An antibody Fv against a Lentibacter Lrp/AsnC ligand binding domain

A tyrosine on one of the target's β-strands is the landmark of this site, its ring tucked against the antibody's first light-chain CDR. Nearby lie further strands, a loop bearing a glutamate, and a largely hydrophobic helix face. The target is an Lrp/AsnC ligand binding domain-containing protein from Lentibacter.

Target sequence: MSDCVFVQLRCKPGTTYKVAEALVMKELHSELYSTSGEWDLLLKVYVPKGEDIGKFINDQLLDVVDIERSLTTLTFKVF

Starting Fv: VH: EVQLVESGAEVKKPGSSVKVSCKASGGNFRDDQITWVRQAPGQGLEWVGGFIIFFGRTNYAQKFQGRVTITADESTSTAYMELTSLTSEDTAVYYCARSSIHRLRKIDPWGQGTLVTVSS VL: DIQLTQSPSSLSASVGDRVTITCQASQDIIPFLNWYQQKPGKAPNLLIYDASSLQTGVPSRFRGSGSGTDFTFTISSLQPEDIATYYCQQALRYPWTFGQGTRLEIK

Structure prediction before any mutation:
């Protein structure tokens, strides 16, 4: 089974939709949401079996401009 | 909920063009991707292309590149697929289908299909 | 382009049987495989997305599993209304592609 993780992104002010468009064109996520509060975007990402989760996510985000911070949350049990 | 209604069947001559419409209701059209899939008689399903309305981005299968144009009119919540230089090999039912921008890979619902017949 | 091969191409089964259809991808598609049911003269109907997620309103007798290159679709107890052609479809990347279909008939 592929691993499912959640990634939250904080974007530079005024760039959230530009970042969202870049992510859509990379075809990285299964789901993408604009969110309120501390974070601007929430992604659901499936990581290919056998990949290093941290490396996979970092490599995918490396060329996306205007991301200030990211937080990857691993999941344990899906209900 | 969200419904897609396509335009009526068409009979076309080789070398002509067809423009199929897909009217969406019951949702937020700007937040949709409209995808076109065709099915020749007795055959399987073939992806033609799609249009992510919020970002104005199109993708076309290489086979149709240069002959297909997919557009949308937000004021009428209607997407269009125009296919030019028709041959008998383009005879098929053309379906539109929808996904939401937050989950592009979940393709539901589908239109009822538009039969396009290309004959001399 | 990512090729999908379904097995079998057709099958007949009795009401109440467990039915299994497989789909093999030419490269790793993670879980981005959808399953559709198509009845004659009708549009495809989404049953399962992302390999195993059941679409709202779809009966629980339908199930999907797998990831990577090998995927399985199962009907736990076949019903008369399940006569249809079933298609797998990859949605990892464009162009999205479909399996050749599996025609299911009732004995």
């Amino acid at each position: 089974m592929s691993d499912c993780v959640f990634v939250q992104l904080r974007c530079k002010p005024g760039t959230t939709y530009k970042v969202a468009e870049a992510l859509v064109m990379k075809e990285l996520h299964s789901e993408l949401y604009s969110t309120s509060g501390e974070w601007d975007l929430l992604l659901k990402v499936y990581v290919p079996k056998g990949e290093d989760i941290g490396k996979f996510i970092n490599d995918q985000l490396l060329d996306v401009v205007d991301i200030e911070r990211s937080l990857t949350t691993l999941t344990f049990k899906v209900f | 909920e969200v419904q897609l209604v396509e335009s009526g069947a068409e009979v076309k001559k080789p070398g002509s063009s067809v423009k199929v419409s897909c009217k969406a209701s019951g949702g937020n059209f700007r937040d949709d991707q409209i995808t076109w899939v065709r099915q020749a008689p007795g055959q399987g399903l073939e992806w033609v292309g799609g249009f992510i309305i919020f970002f104005g981005r199109t993708n076309y299968a290489q086979k149709f590149q240069g002959r297909v144009t997919i557009t949308a009119d937000e004021s009428t919540s209607t997407a269009y697929m125009e296919l030019t230089s028709l041959t008998s090999e383009d005879t098929a039912v053309y379906y539109c289908a929808r996904s939401s921008i937050h989950r592009l890979r979940k393709i539901d619902p589908w239109g009822q299909g538009t039969l396009v017949t290309v004959s001399s | 382009d990512i090729q999908l091969t379904q097995s079998p191409s057709s099958l007949s089964a009795s009401v109440g049987d467990r039915v299994t259809i497989t789909c093999q991808a030419s490269q790793d598609i993670i879980p981005f495989l959808n399953w559709y049911q198509q009845k004659p003269g009708k549009a495809p109907n989404l049953l399962i997305y992302d390999a195993s997620s059941l679409q709202t309103g779809v009966p629980s007798r339908f199930r999907g599993s797998g990831s990577g290159t090998d995927f399985t679709f199962t009907i736990s107890s076949l019903q008369p209304e399940d006569i249809a052609t079933y298609y797998c479809q990859q949605a990892l990347r464009y162009p999205w592609t479909f399996g050749q279909g599996t025609r299911l008939e009732i004995k």

All structures and binding outcomes here are computed, not measured. HC and LC mark the antibody's heavy and light chains, each numbered sequentially; untagged residues belong to the target. Each mutant is made from, and compared with, the best design so far, which we call the template.

When glycine is introduced in place of LC Pro31, predicted binding is greatly weakened. The proline lies against Tyr46 in CDR-L1, whereas the mutant yields no reliable model of the complex. Glycine probably both removes a contact surface and loosens the loop.

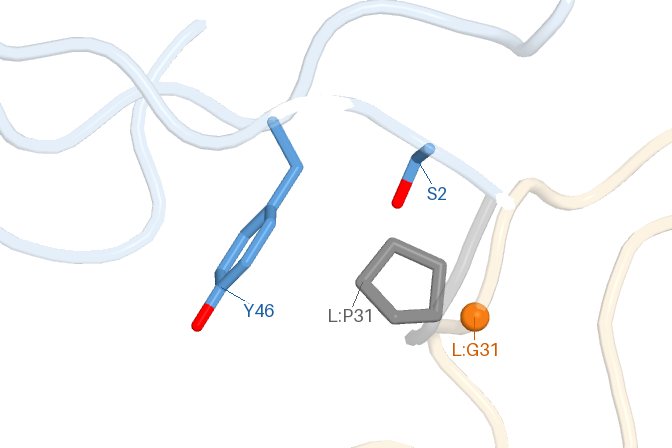
Glycine in place of LC Pro31 near Ser2 and Tyr46, with the old side chain gray, the new residue orange and the target blue. Here and below, any dashes link polar atoms that lie close in one sampled model; only those that persist from model to model count as bonds in the text.

When you put histidine in place of LC Pro31, predicted affinity falls. Histidine still meets Tyr46, and HC Arg57 gains packing with Glu21, but HC His102 loses its main-chain hydrogen bond to Leu32. The ring may shift how the whole Fv sits.

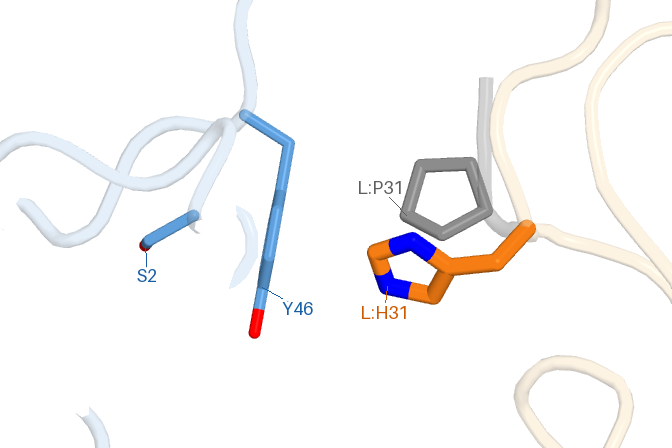
Histidine in place of LC Pro31, with Ser2 and Tyr46.

Tyrosine in place of LC Phe32 appears to improve predicted binding, and this mutant becomes the template. Either ring rests on Ser30 and Tyr46, while HC Leu104 now reaches Val24. The hydroxyl could suit the polar backbone nearby, though this model's contacts show no bond from it.

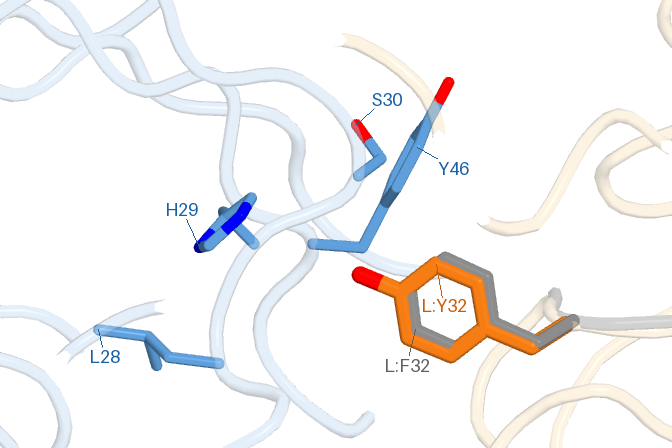
Tyrosine in place of LC Phe32, with Leu28, His29, Ser30 and Tyr46.

If lysine is tested in place of LC Pro31, it is expected to come out level with the template, which stays. Lysine keeps the Tyr46 contact and forms a salt bridge with Asp3, while LC Tyr32 touches His29 and hydrogen-bonds to the backbone of Leu28 and Tyr46. Desolvation and lost rigidity may offset these gains.

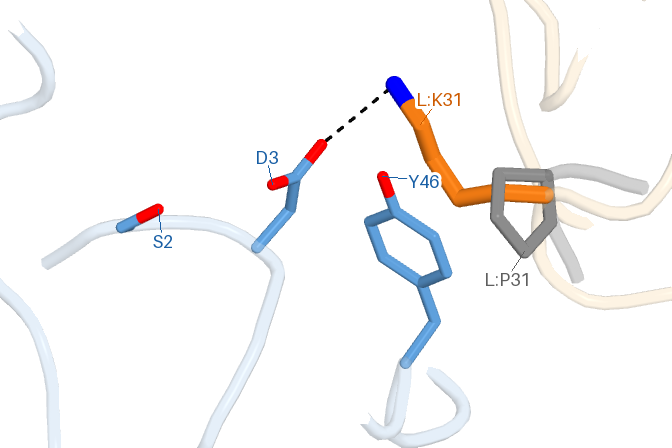
Lysine in place of LC Pro31, with Ser2, Asp3 and Tyr46.

The mutant with threonine in place of LC Tyr94 is predicted to bind more tightly, and is carried forward. Tyrosine merely leans on Glu27 from CDR-L3, whereas threonine hydrogen-bonds to it through both backbone and side chain. A short donor seems a better partner for a carboxylate.

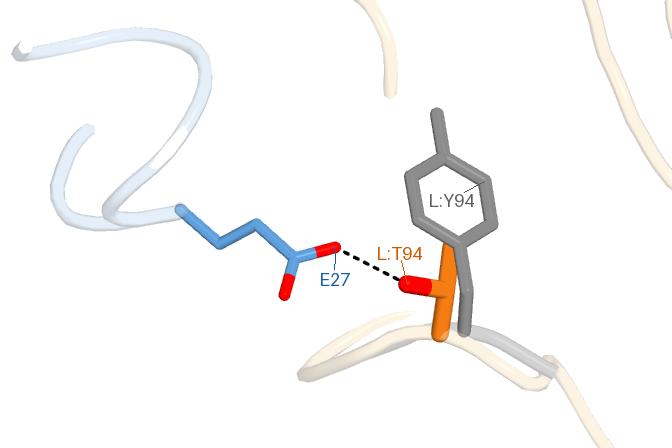
Threonine in place of LC Tyr94, with Glu27.

When lysine is introduced in place of LC Arg93, predicted binding is essentially unchanged, so arginine stays. Arginine only grazes Lys26 and Glu27, and lysine only Glu27.

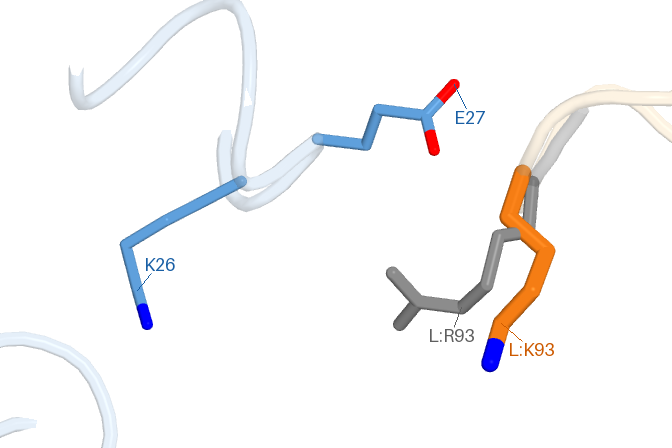
Lysine in place of LC Arg93, with Lys26 and Glu27.

When you put in proline for HC Leu104, lysine for HC Arg105 and isoleucine for LC Pro31, predicted affinity rises, giving a new template. In CDR-H3, proline sits on His29 where leucine met Val24, and lysine keeps arginine's backbone bond to Glu27 but not that to His29. LC Ile31 retains Tyr46. Elsewhere, HC Ile52 and HC Ile101 close onto Val24, and LC Tyr32 bonds to the Tyr46 backbone. Proline may stiffen the loop usefully, but no single substitution can take the credit.

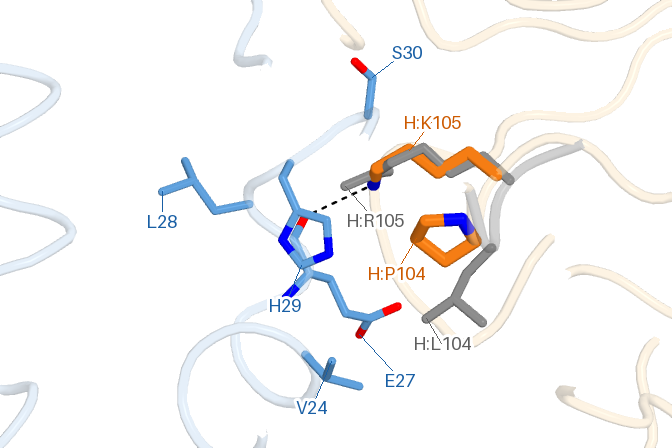
Proline for HC Leu104 and lysine for HC Arg105, with Val24, Glu27 and His29.

Phenylalanine in place of HC Asp32 appears to have no effect on predicted binding, and is not kept. Neither residue makes lasting contact with the target from CDR-H1.

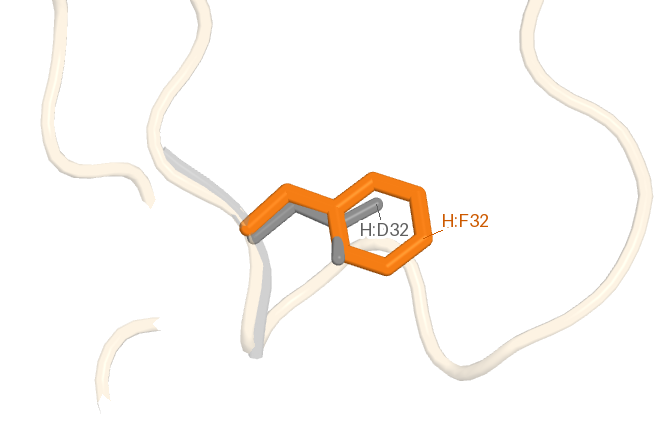
Phenylalanine in place of HC Asp32, with no target residue close enough to draw.

If leucine for LC Ile31, phenylalanine for LC Tyr32 and phenylalanine for LC Arg93 are tested together, the mutant is expected to fall behind the template. The CDR-L1 packing survives, and LC Phe93 settles against Glu27, but the hydrogen bond to the Tyr46 backbone goes. The missing hydroxyl is the natural suspect, given the earlier predicted gain from tyrosine, though the other substitutions may contribute.

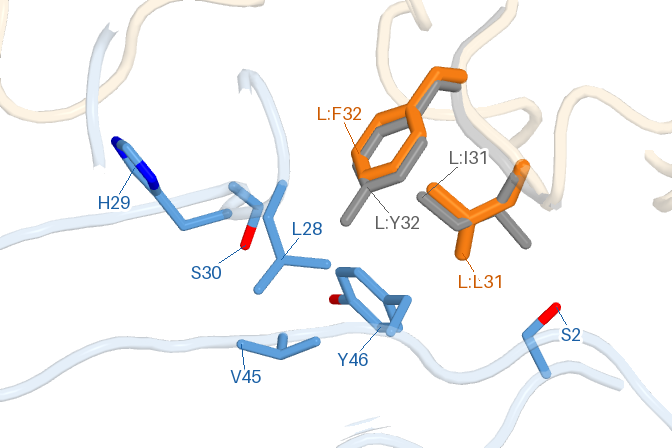
Leucine for LC Ile31 and phenylalanine for LC Tyr32, with Ser30 and Tyr46.

The mutant with valine in place of HC Ile52 is predicted to bind about as well as the template, which stands. Both branched side chains reach Val24 from CDR-H2, so the extra carbon seems dispensable.

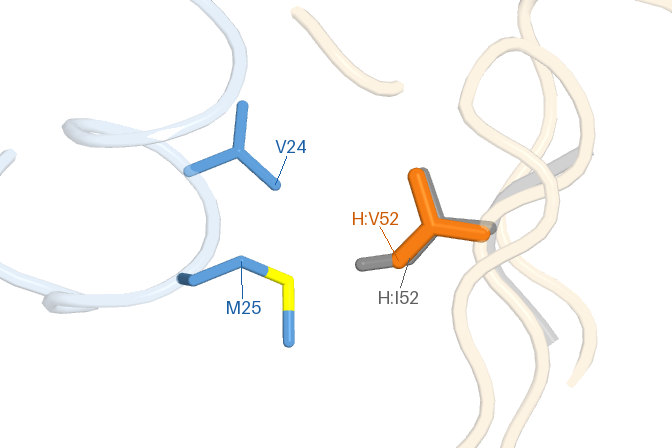
Valine in place of HC Ile52, with Val24 and Met25.

When valine for HC Ile101, arginine for LC Ile30 and leucine for LC Tyr32 are introduced, predicted binding is weakened. Arginine keeps Tyr46 and Pro48, adding Val47 and a bond to the Tyr46 backbone. However, valine only brushes Val24 and His29, and leucine loses tyrosine's hydrogen bond and most of its hold on Ser30 and Tyr46. The poorer packing probably outweighs what arginine adds, and the set is dropped.

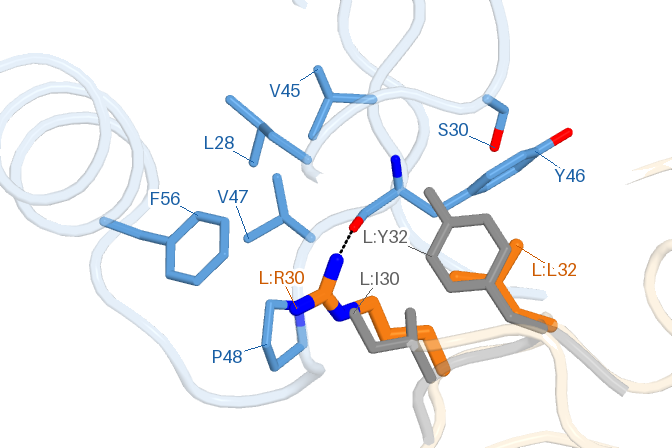
Arginine for LC Ile30 and leucine for LC Tyr32, with Ser30, Tyr46, Val47 and Pro48.

When you put tyrosine in place of HC Arg103, predicted affinity holds, and the template is unchanged. Tyrosine lies along Glu31 as arginine does, without the salt bridge, and LC Tyr32 loses its bond to Tyr46. Neither bond looks essential here; covering Glu31 may matter more than pairing its charge.

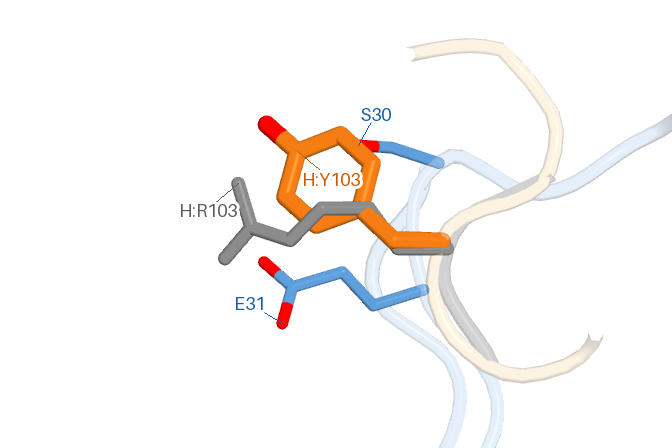
Tyrosine in place of HC Arg103, with Ser30 and Glu31.

Valine in place of LC Ile30 appears to make no difference to predicted binding, so isoleucine remains. Both nestle against Tyr46 and Pro48, a patch apparently content with either aliphatic group.

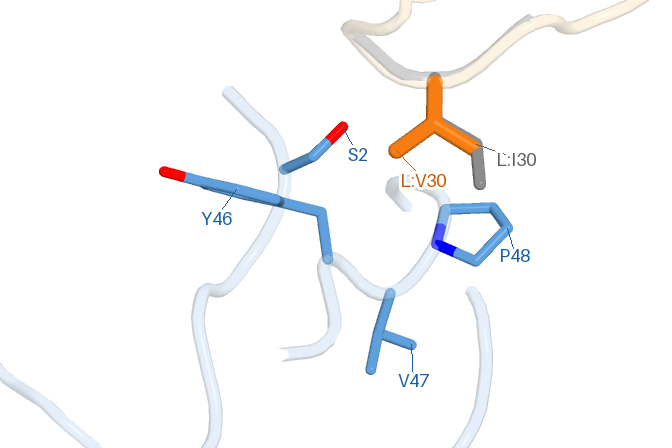
Valine in place of LC Ile30, with Tyr46, Val47 and Pro48.

If glutamate for HC Asp31, lysine for LC Arg93 and serine for LC Thr94 are tested, the mutant is expected to draw level with the template without displacing it. Neither acid engages the target, and lysine, like arginine, skims Glu27. Serine gives up threonine's packing on Glu27 but preserves the hydrogen bonding, suggesting that the bonds matter more than the methyl.

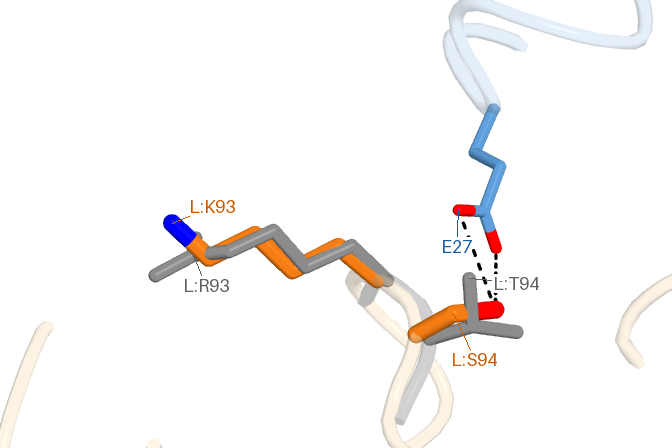
Lysine for LC Arg93 and serine for LC Thr94, with Glu27.

The mutant with asparagine in place of LC Arg93 is predicted to bind much like the template, and is set aside. Asparagine scarcely reaches Lys26 and Glu27, and the positive charge, already marginal to Glu27, seems unneeded.

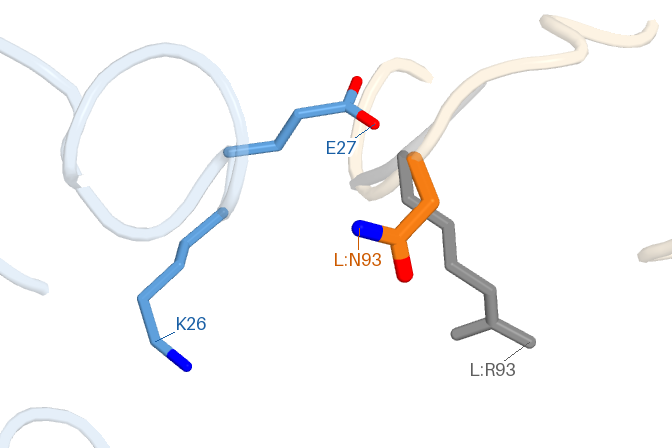
Asparagine in place of LC Arg93, with Lys26 and Glu27.

When isoleucine for HC Phe54, asparagine for HC Phe55 and phenylalanine for HC His102 are introduced, predicted binding is weakened, so none is kept. Isoleucine retains Tyr17 and adds Glu21, but asparagine only skirts Glu21 and Met25 where the ring covered Ala20 and Glu21. HC Phe102 keeps the main-chain pairing with Leu32 and packs against it, yet loses histidine's additional bond there and its Tyr33 contact. HC Ile101 gains a backbone bond to His29, while HC Arg57 loses its salt bridge to Glu21. Uncovering the helix is a plausible cause, though the effects cannot be separated.

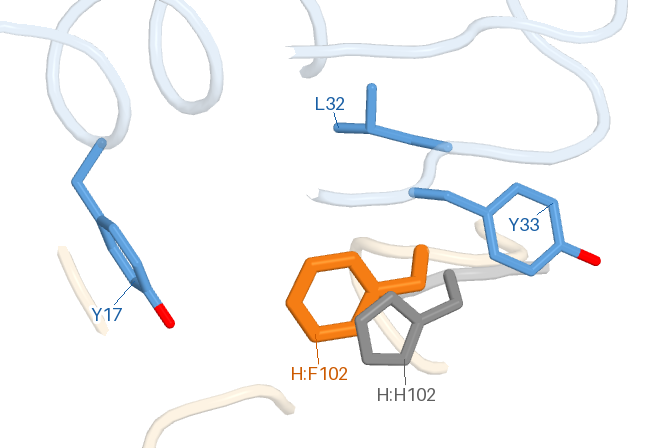
Phenylalanine in place of HC His102, with Tyr17, Leu32 and Tyr33.

When you put lysine in place of LC Arg93 in the current template, predicted affinity again holds, and arginine stays. Both remain at the fringe of Glu27.

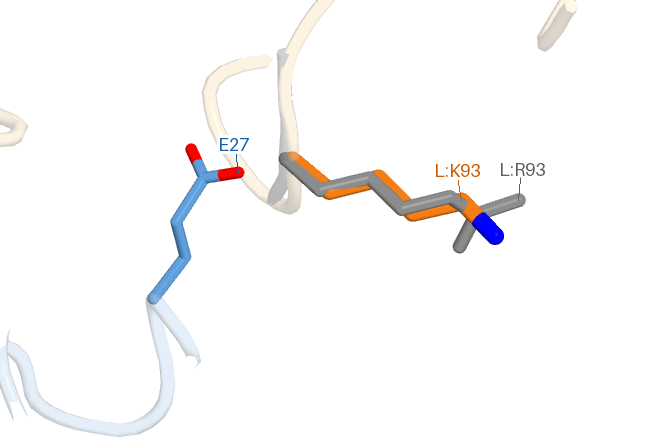
Lysine in place of LC Arg93, with Glu27.

The best design overall therefore carries HC Pro104, HC Lys105, LC Ile31, LC Tyr32 and LC Thr94. It is predicted to bind far better than the starting Fv, with a confidently modelled interface.

Final Fv: VH: EVQLVESGAEVKKPGSSVKVSCKASGGNFRDDQITWVRQAPGQGLEWVGGFIIFFGRTNYAQKFQGRVTITADESTSTAYMELTSLTSEDTAVYYCARSSIHRPKKIDPWGQGTLVTVSS VL: DIQLTQSPSSLSASVGDRVTITCQASQDIIIYLNWYQQKPGKAPNLLIYDASSLQTGVPSRFRGSGSGTDFTFTISSLQPEDIATYYCQQALRTPWTFGQGTRLEIK

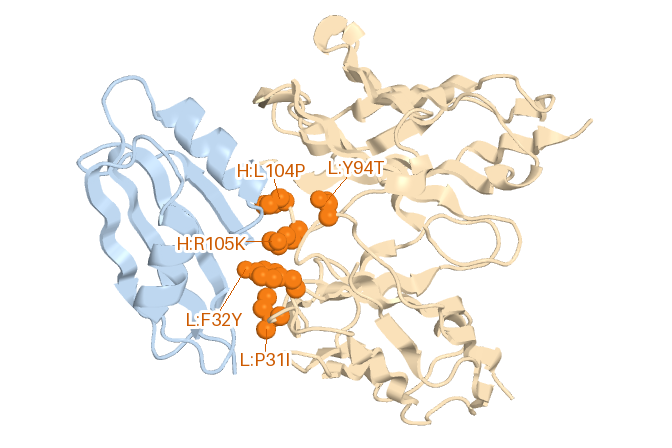
The final complex, with the target pale blue, the Fv pale orange and side chains that differ from the start as orange spheres.

Around Tyr46, the predictions favor a branched aliphatic residue at LC 30, isoleucine or proline at LC 31, where lysine is also tolerated, and tyrosine at LC 32. They disfavor histidine and especially glycine at LC 31. Glu27 is best served by a small hydroxyl side chain at LC 94, with HC Lys105 bonding to its backbone and HC Pro104 beside it on His29.

On the helix, the favored arrangement has aromatic rings at HC 54 and HC 55, branched hydrophobes at HC 52 and HC 101 over Val24, and HC Arg57 paired with Glu21. On the adjoining strand, HC His102 bonds to Leu32, and either arginine or tyrosine at HC 103 covers Glu31. Several of these heavy-chain preferences rest on combined substitutions or unvaried positions, so they are less certain. The predictions argue against giving up ring contacts on the helix or Tyr46, and offer little reward for changing HC 31, HC 32 or LC 93.